The target is NapD, a chaperone from Pseudomonadota that helps the periplasmic nitrate reductase NapA mature. The binder is a nanobody, numbered here straight along its chain. Every structure and every verdict on binding below comes from computation; nothing was measured at the bench.

Target sequence: MNLCSMVLNARPAQAAAVRTRLEAIEGVEVHAVSDTGRLVLTLEHPDRTYYAETMMQMHNVAGVLSAALIYEFHDEQEVTQKEVSQ

Starting design: EVQLVESGGGLVQPGGSLRLSCAASGRTFSSYIVAWFRQAPGQEREFVAGISRSGDKILYADSVRGRFTNSRDNSKNTLYLQMNSLRAEDTAVYYCAATDLDSLPPGMRAPLYDYWGQGTLVTVSS

Backbone model:
């Protein structure tokens, strides 16, 4: 299983639309949005090729101004062993 | 935009208690998710506890759950951390941090926070 968390930036007025576009991507969940247009998401997917390509394409999603990786985790076991609400 | 100042750190014996405060000034405190982080020498800052804008959702790191209580008083622009049953491994500089995110994301990591205090040292020594 492959997992990352990313922060993407969009214009505040477009953040809701960008969230919708991001959530349409398989394996992506948007967890939070800031008043300044920051979106915090996770990408989780078992296929390493899909995962890597999707991560690389985040900045190309319409309305995304920038993208930065927060953390990354790769495990042969289920990711749920590691990711618990803190 | 918001300025944060921690206080309440000090030297305490194992099993003891301390209460940390984080005073906020500048922009409206209630508009921020606020959190405590800590950093031991040679370590990265680690999440300790976070609390939602209204205070209705609180998250704790596993290492402190059941021993620490995070709370906020939006009328006083203050975040609190009550630390009980302190252990040597709790020794660190404790930081207050704030972000304008609308909810607490999983994996509460330091890069998600834009505003930071200067830190207050907690030493737990036998």
């Amino acid at each position: 299983m492959n997992l990352c968390s990313m922060v993407l930036n969009a214009r505040p007025a477009q953040a809701a639309a960008v969230r919708t576009r991001l959530e349409a991507i398989e394996g992506v969940e948007v967890h939070a949005v800031s008043d300044t247009g920051r979106l915090v998401l996770t990408l989780e997917h078992p296929d390493r090729t899909y995962y890597a390509e999707t991560m690389m394409q985040m900045h190309n999603v319409a309305g995304v101004l920038s993208a930065a990786l927060i953390y990354e985790f790769h495990d042969e076991q289920e990711v749920t062993q590691k990711e618990v609400s803190q | 935009e918001v300025q944060l100042v921690e206080s309440g750190g000090g030297l305490v014996q194992p099993g003891g208690s301390l209460r940390l405060s984080c005073a906020a000034s500048g922009r409206t405190f209630s508009s921020y998710i606020v959190a405590w982080f800590r950093q031991a020498p040679g370590q990265e800052r680690e999440f300790v506890a976070g609390i939602s804008r209204s205070g209705d959702k609180i998250l704790y790191a596993d290492s402190v759950r059941g021993r620490f209580t995070n709370s906020r008083d939006n009328s006083k622009n203050t975040l609190y951390l009550q630390m009980n049953s302190l252990r040597a491994e709790d020794t660190a500089v404790y930081y207050c941090a704030a972000t304008d995110l609308d909810s607490l994301p999983p994996g509460m990591r330091a890069p998600l926070y834009d505003y930071w205090g200067q830190g207050t040292l907690v030493t737990v020594s036998s």

In its modelled pose, the starting design leans mostly on its long third loop, CDR3. There L101 rests against the target's A32, S34 and V40, P105 against V40, P106 against H31, and L112 against V40 and I70. R109 lies along I70 and Y71. Polar contacts surround this greasy strip: D102 hydrogen-bonds to the backbone of V33 through both its own backbone and its side chain, the side chain of S103 reaches the backbone of H31, and D100 touches S34 and hydrogen-bonds to T36. Two salt bridges complete the picture, binder D114 with target R38 and, from CDR2, binder R53 with target D35.

Each trial changes the best design so far, called the baseline. Cover the answer and try a guess first.

### Trial 1: D100G

Q: D100, in CDR3, touches the target's S34 and hydrogen-bonds to T36. The swap to glycine removes its whole side chain. Should D100G be considered a gain-of-binding variant?

A: No, it is predicted to lose binding, and by a wide margin. The starting design remains the baseline. The model settles on no reliable placement for the variant, so there are no new contacts to read. A likely reason is that glycine has no acidic group to offer this polar corner of the target.

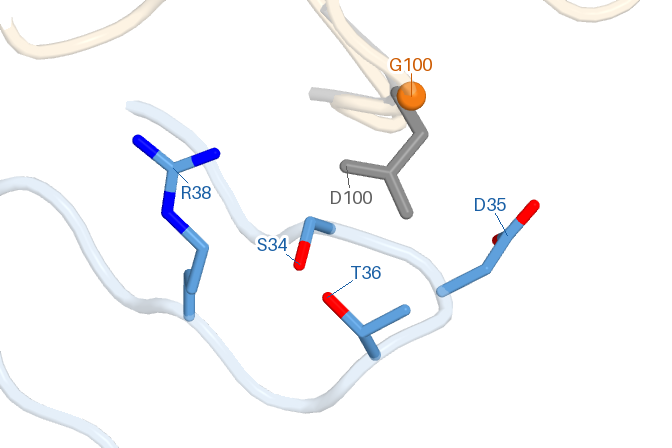
D100G laid onto the earlier design's pose, with the old aspartate in gray, the glycine in orange and the target's S34, D35, T36 and R38 in blue. Only one of the repeated predictions is pictured each time, with dashes for its possible hydrogen bonds; the text follows the consensus of the predictions, so the two can differ.

### Trial 2: D100G + L101F + P105F

Q: Three CDR3 swaps arrive together. D100 has the contacts just described, L101 rests against the target's A32, S34 and V40, and P105 meets V40. Does D100G + L101F + P105F confer improved recognition of the target?

A: No, recognition is predicted to worsen, and the baseline is unchanged. No dependable pose emerges, so the contacts cannot say why. The loss of the D100 carboxylate may weigh on the result, but the trial does not separate the three swaps, and it says little about either phenylalanine by itself.

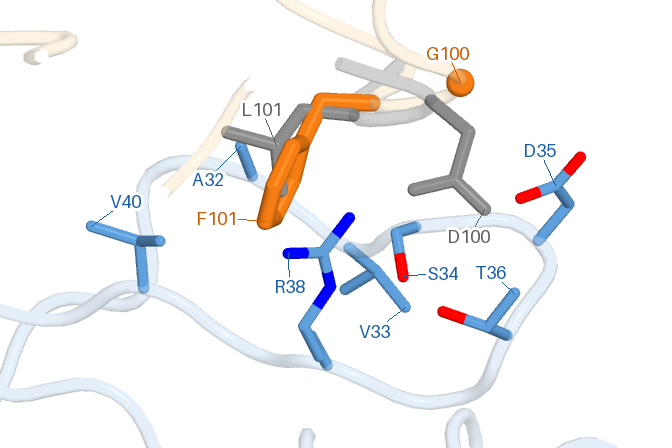
L101F and D100G, drawn with the target's A32, V33, S34, D35, T36, R38 and V40.

### Trial 3: P105F

Q: P105 sits in CDR3 against a single target residue, V40. The swap puts a large aromatic ring in place of the compact proline. Rate P105F as a modification to the binder's binding.

A: Beneficial, most likely; the predicted gain is plain, and P105F joins the baseline. F105 now lies against H31, A32 and V40, and S103 gains contact with A32. There are costs too: S103 gives up its hydrogen bond to the backbone of H31, P106 leaves H31, and R109 leaves I70. The bigger hydrophobic surface of phenylalanine probably outweighs them.

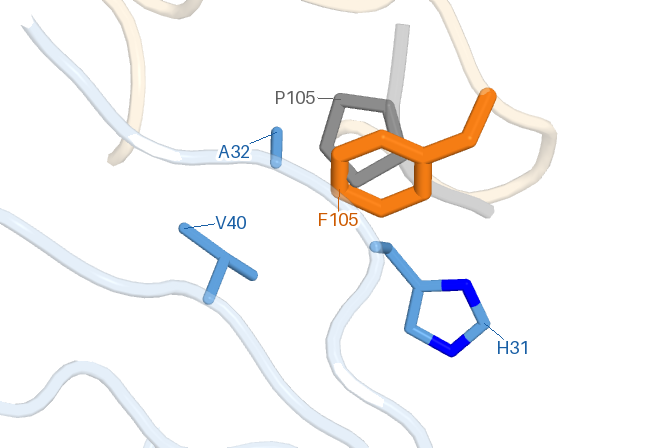
P105F beside the target's H31, A32 and V40.

### Trial 4: D100G

Q: The glycine swap returns, now in the baseline that carries F105. Here D100 is modelled in a salt bridge with the target's R38. Would D100G make the binder better?

A: Probably not; it looks far worse, and the baseline stands. Again the variant finds no trustworthy pose. Glycine cannot form a salt bridge, so the loss of negative charge near R38 is a reasonable explanation.

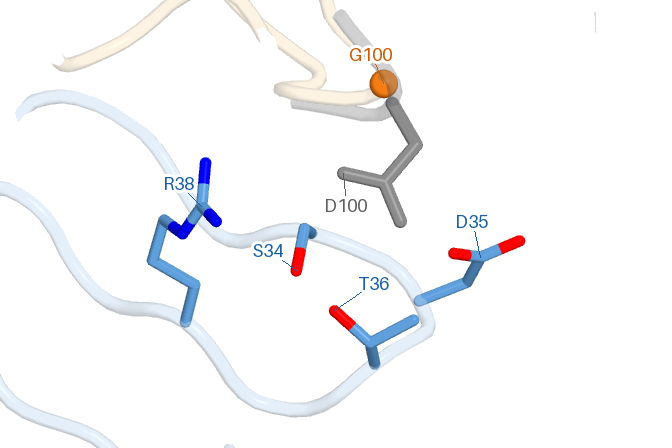
D100G in the F105 background, with the target's S34, D35, T36 and R38.

### Trial 5: L59Y

Q: L59 lies in CDR2, at the edge of the interface, where it only grazes the target's Q86. The swap brings a larger, aromatic side chain with a hydroxyl. Should L59Y be considered a gain-of-binding variant?

A: No, it is predicted to lose binding heavily, and the baseline is kept. The model offers no confident arrangement for Y59. So slight a contact with Q86 does not explain so large a drop, and the cause stays open.

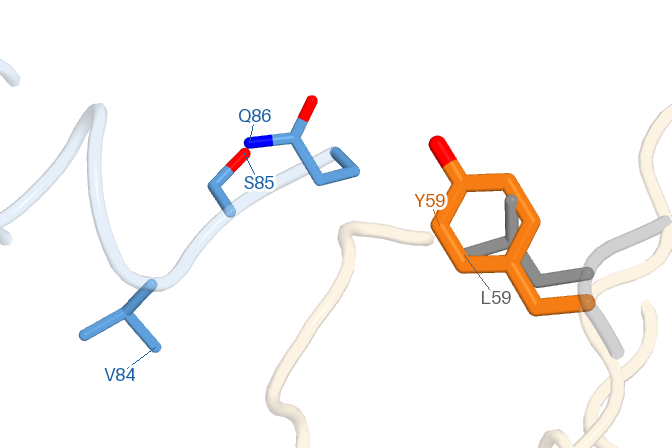
L59Y near the target's V84, S85 and Q86.

### Trial 6: R109P

Q: R109, late in CDR3, lies against the target's Y71. The swap exchanges a long, charged side chain for a short, rigid one. Does R109P confer improved recognition of the target?

A: No, recognition is predicted to worsen sharply, and the baseline does not move. No firm pose is found. Proline has less reach than arginine, so lost contact with Y71 may contribute in this background.

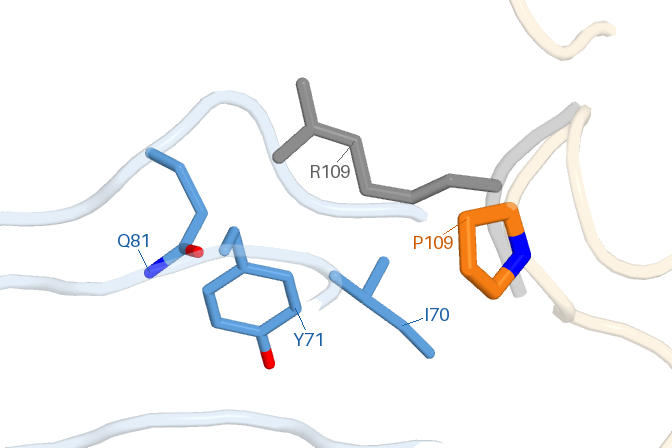
R109P laid onto the earlier design's pose, with the target's I70, Y71 and Q81.

### Trial 7: V34M + L101F + P111V

Q: V34, in CDR1, has no steady contact with the target. L101 rests against A32, V33, S34 and V40, and P111, also in CDR3, just grazes R38. Rate V34M + L101F + P111V as a modification to the binder's binding.

A: Beneficial, most likely; the predicted gain is plain, and all three swaps enter the baseline. F101 keeps the old contacts of L101 and adds R38 and L39, while V111 settles against I70. M34 still has no steady contact. D100 gains hydrogen bonds: its backbone to the backbone of D35, and its side chain to the backbones of D35 and T36. In exchange, S103 loses A32 and L112 loses V40. The wider reach of the phenylalanine ring may help, but this trial alone cannot divide the credit.

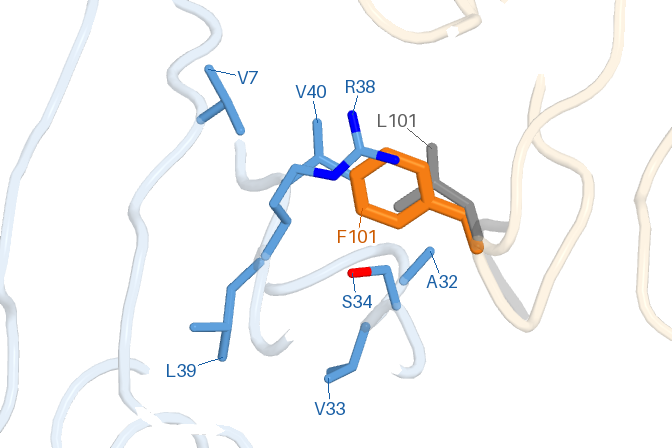
L101F among the target's V7, A32, V33, S34, R38, L39 and V40.

### Trial 8: T99R

Q: T99 opens the contacting part of CDR3 and hydrogen-bonds to the target's R38. The swap replaces a small, neutral side chain with a long, positive one. Would T99R make the binder better?

A: Probably not; it looks far worse, and the baseline holds. The prediction gives no usable pose. Losing threonine's small, neutral hydrogen-bonding group beside R38 is a plausible cause.

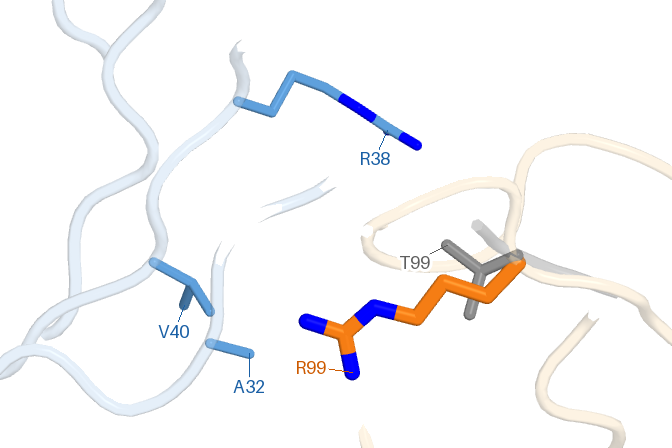
T99R laid onto the earlier design's pose, with the target's A32, R38 and V40.

### Trial 9: S103G

Q: S103, in the middle of CDR3, is only lightly in touch with the target's H31 and A32. The swap trims it to glycine. Should S103G be considered a gain-of-binding variant?

A: No, it is predicted to lose binding by a large amount, and the baseline is retained. The variant's pose is not reliable. The light contacts do not account for the size of the drop; glycine's extra flexibility may unsettle the loop, though that is only an inference.

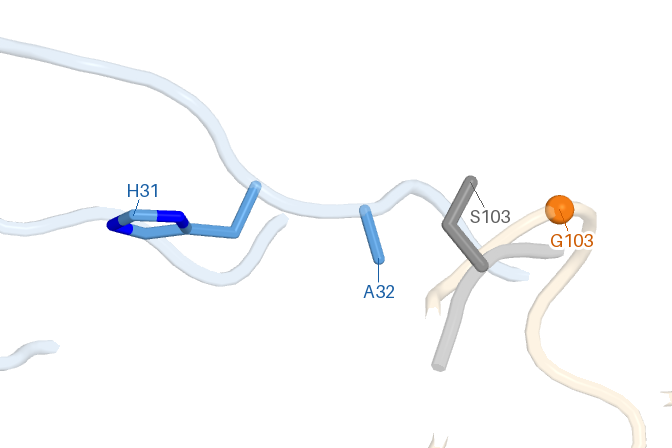
S103G laid onto the earlier design's pose, with the target's H31 and A32.

### Trial 10: F101Y

Q: F101 lies against the target's A32, V33, S34, R38, L39 and V40. The swap keeps the aromatic ring and adds a hydroxyl. Does F101Y confer improved recognition of the target?

A: No, recognition is predicted to worsen, and F101 stays in the baseline. Y101 touches the same six residues. Elsewhere S103 regains A32 and L112 regains V40, while R109 loses I70. These contacts do not clearly explain the result; the added polar hydroxyl may suit this largely hydrophobic spot less well.

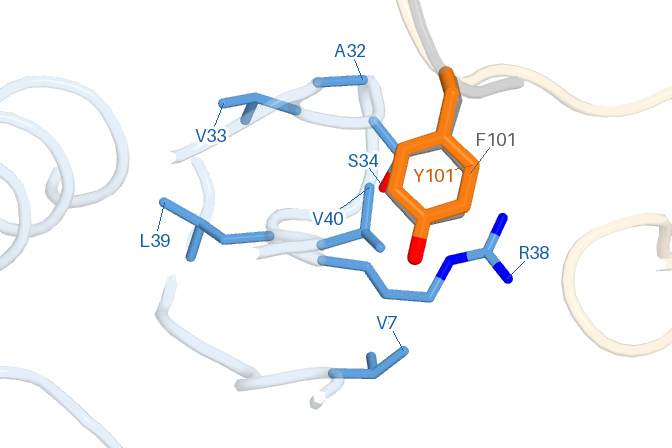
F101Y with the target's V7, A32, V33, S34, R38, L39 and V40.

### Trial 11: R53K + D102L + D114Q

Q: R53, in CDR2, forms a salt bridge with the target's D35, and D114, in CDR3, forms one with R38. D102 hydrogen-bonds to the backbone of V33 through its own backbone and its side chain, and also rests against V33. Rate R53K + D102L + D114Q as a modification to the binder's binding.

A: Harmful, most likely, and severely so by prediction; the baseline remains. No credible pose is returned. Lysine keeps the positive charge at 53, but leucine and glutamine each remove a negative one, which may be where the harm lies. The swaps are not separated.

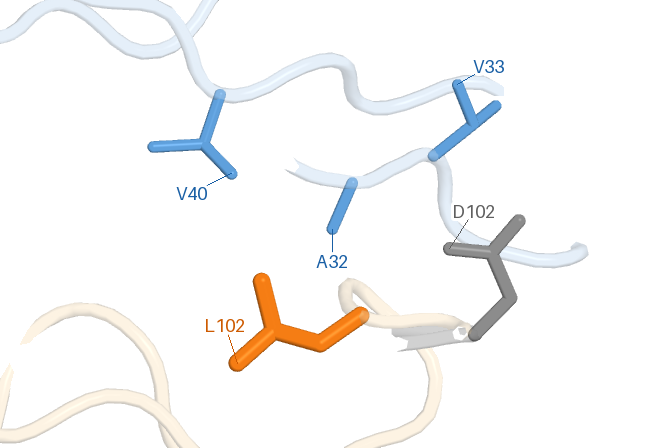
D102L laid onto the earlier design's pose, with the target's A32, V33 and V40.

### Trial 12: R109P

Q: This swap comes back in the baseline that carries M34, F101 and V111. R109 now lies against both I70 and Y71 of the target. Would R109P make the binder better?

A: Probably not; it looks about unchanged, and the baseline keeps its arginine. P109 still meets I70 but leaves Y71, while S103 gains A32 and L112 gains V40. Those additions may offset the loss. The same swap looked far worse in trial 6, so its predicted effect depends on the rest of the design.

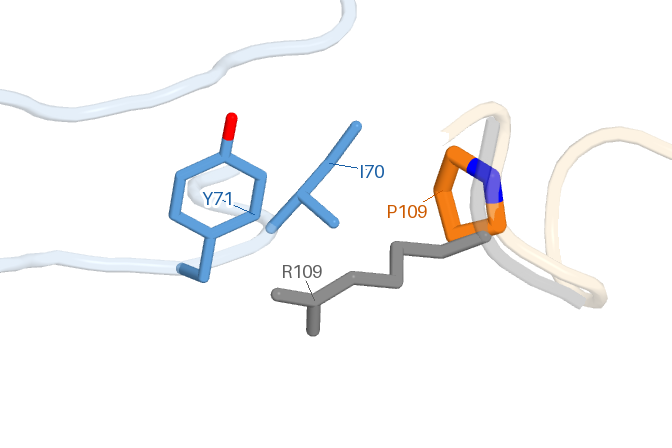
R109P beside the target's I70 and Y71.

### Trial 13: F101R + F105I + V111A

Q: F101 covers the target's A32, V33, S34, R38, L39 and V40, F105 covers H31, A32 and V40, and V111 rests against I70. Should F101R + F105I + V111A be considered a gain-of-binding variant?

A: No, it is predicted to lose binding by a wide margin, and the baseline is untouched. The model commits to no pose. Together the swaps remove two aromatic rings and shrink a third hydrophobic side chain, which may explain the loss, though no single swap can be blamed.

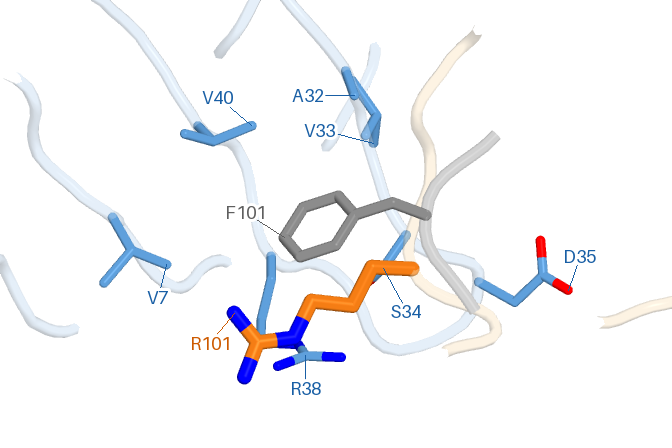
F101R laid onto the earlier design's pose, with the target's V7, A32, V33, S34, D35, R38 and V40.

### Trial 14: T99D

Q: T99 hydrogen-bonds to the target's R38. The swap puts a negative charge near that positive residue. Does T99D confer improved recognition of the target?

A: No, recognition is predicted to worsen greatly, and T99 is kept. No settled pose appears. Opposite charge alone evidently does not rescue this position in the model; as with T99R, the loss of threonine's neutral side chain may matter.

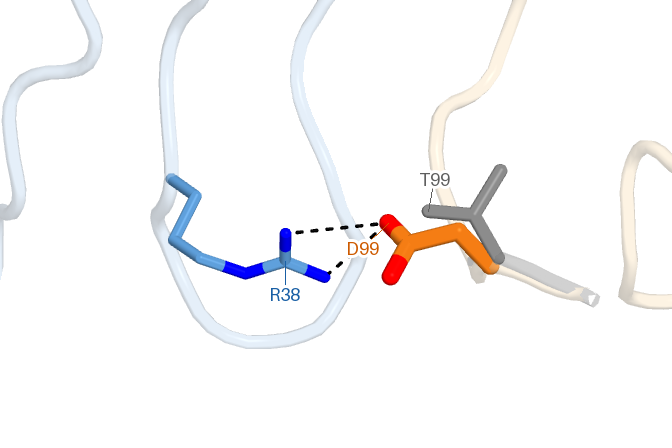
T99D near the target's R38.

### Trial 15: L112N

Q: L112, near the end of CDR3, rests against the target's V7 and I70. The swap is similar in size but polar. Rate L112N as a modification to the binder's binding.

A: Harmful, most likely, with a large predicted loss; the baseline keeps L112. The variant has no confident placement. A polar amide is probably a poor match for two hydrophobic neighbors.

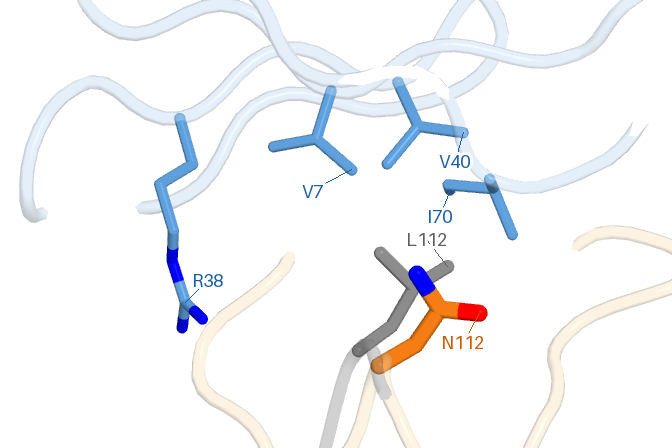
L112N with the target's V7, R38, V40 and I70.

### Trial 16: F101L

Q: F101 touches A32, V33, S34, R38, L39 and V40 of the target. The swap restores the starting design's leucine at this one position. Would F101L make the binder better?

A: Probably not; it looks far worse, and F101 remains in the baseline. No dependable pose is found. Leucine is hydrophobic but smaller and not aromatic, so the ring itself appears to matter here. This single swap also supports a real share for L101F in the gain of trial 7.

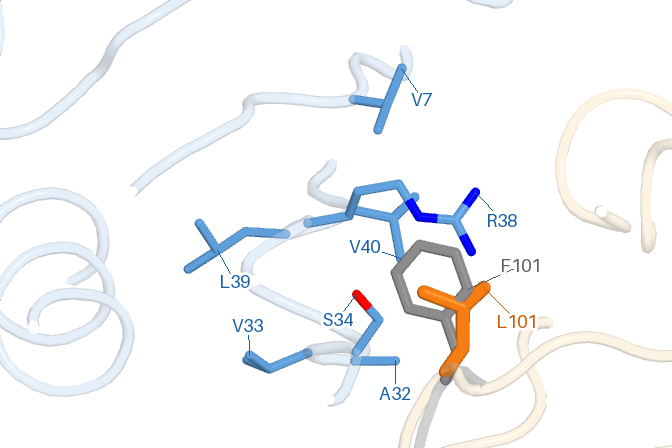
F101L laid onto the earlier design's pose, with the target's V7, A32, V33, S34, R38, L39 and V40.

### Trial 17: R53F + F105L + R109K

Q: R53 forms a salt bridge with the target's D35, F105 lies against H31, A32 and V40, and R109 against I70 and Y71. Should R53F + F105L + R109K be considered a gain-of-binding variant?

A: No, it is predicted to lose binding by a wide margin, and the baseline is unchanged. The model gives no reliable pose. Phenylalanine cannot replace the charge of R53, and leucine offers less surface than F105; either may contribute, but the swaps come as a set.

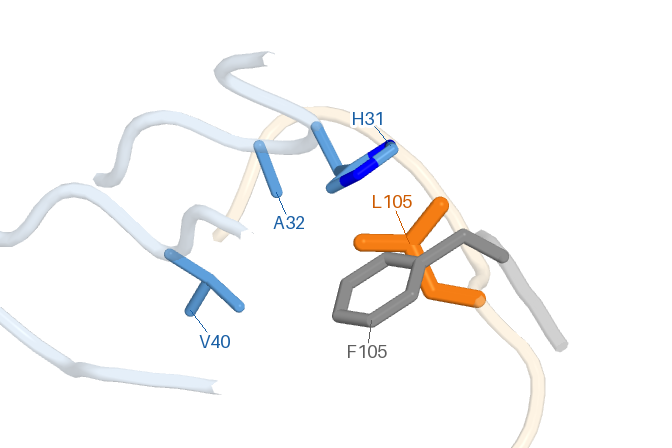
F105L with the target's H31, A32 and V40.

### The design that stands

The overall best is the design from trial 7, which differs from the start by V34M + L101F + P105F + P111V. It is predicted to be far better than the starting design, with moderate confidence in its modelled interface.

Final design: EVQLVESGGGLVQPGGSLRLSCAASGRTFSSYIMAWFRQAPGQEREFVAGISRSGDKILYADSVRGRFTNSRDNSKNTLYLQMNSLRAEDTAVYYCAATDFDSLFPGMRAVLYDYWGQGTLVTVSS

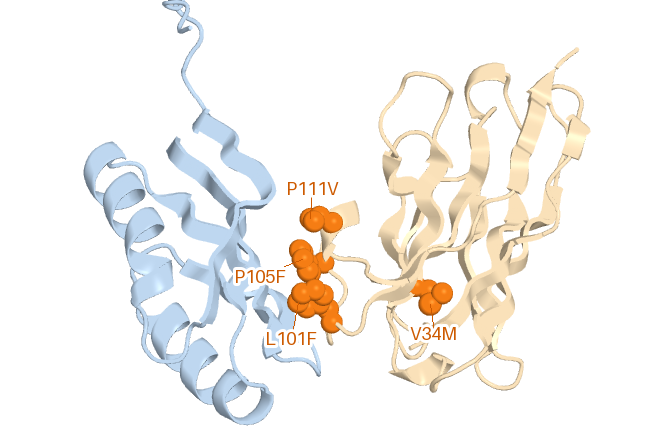
The whole final complex, with the target in pale blue, the binder in pale orange and the side chains that differ from the start as orange spheres.

### What this target wants from a binder

The predictions favor a CDR3 that lays aromatic surface along the target's strands. Position 101 is the clearest case: phenylalanine is preferred to both tyrosine and leucine when each is tried alone. At 105, phenylalanine beats proline; isoleucine and leucine appear only in failing combinations, so they are suspect rather than excluded. L112 should stay hydrophobic, facing V7 and I70. V111 fits beside I70, but its own share of the gain is unproven, as is that of M34.

Around that strip, the target's charged residues call for matching partners. D100 should keep its acidic side chain near T36 and R38, since glycine fails alone in two backgrounds. T99 is best left as a small, neutral hydrogen-bonding residue, because neither charge works there. R53 facing D35, D102 at V33 and D114 facing R38 look worth keeping, though they were changed only in groups.

Avoid trimming S103 to glycine or enlarging L59 to tyrosine, even though their contacts are slight. Treat R109 as dependent on its surroundings: proline is harmful in one background and neutral in the later one.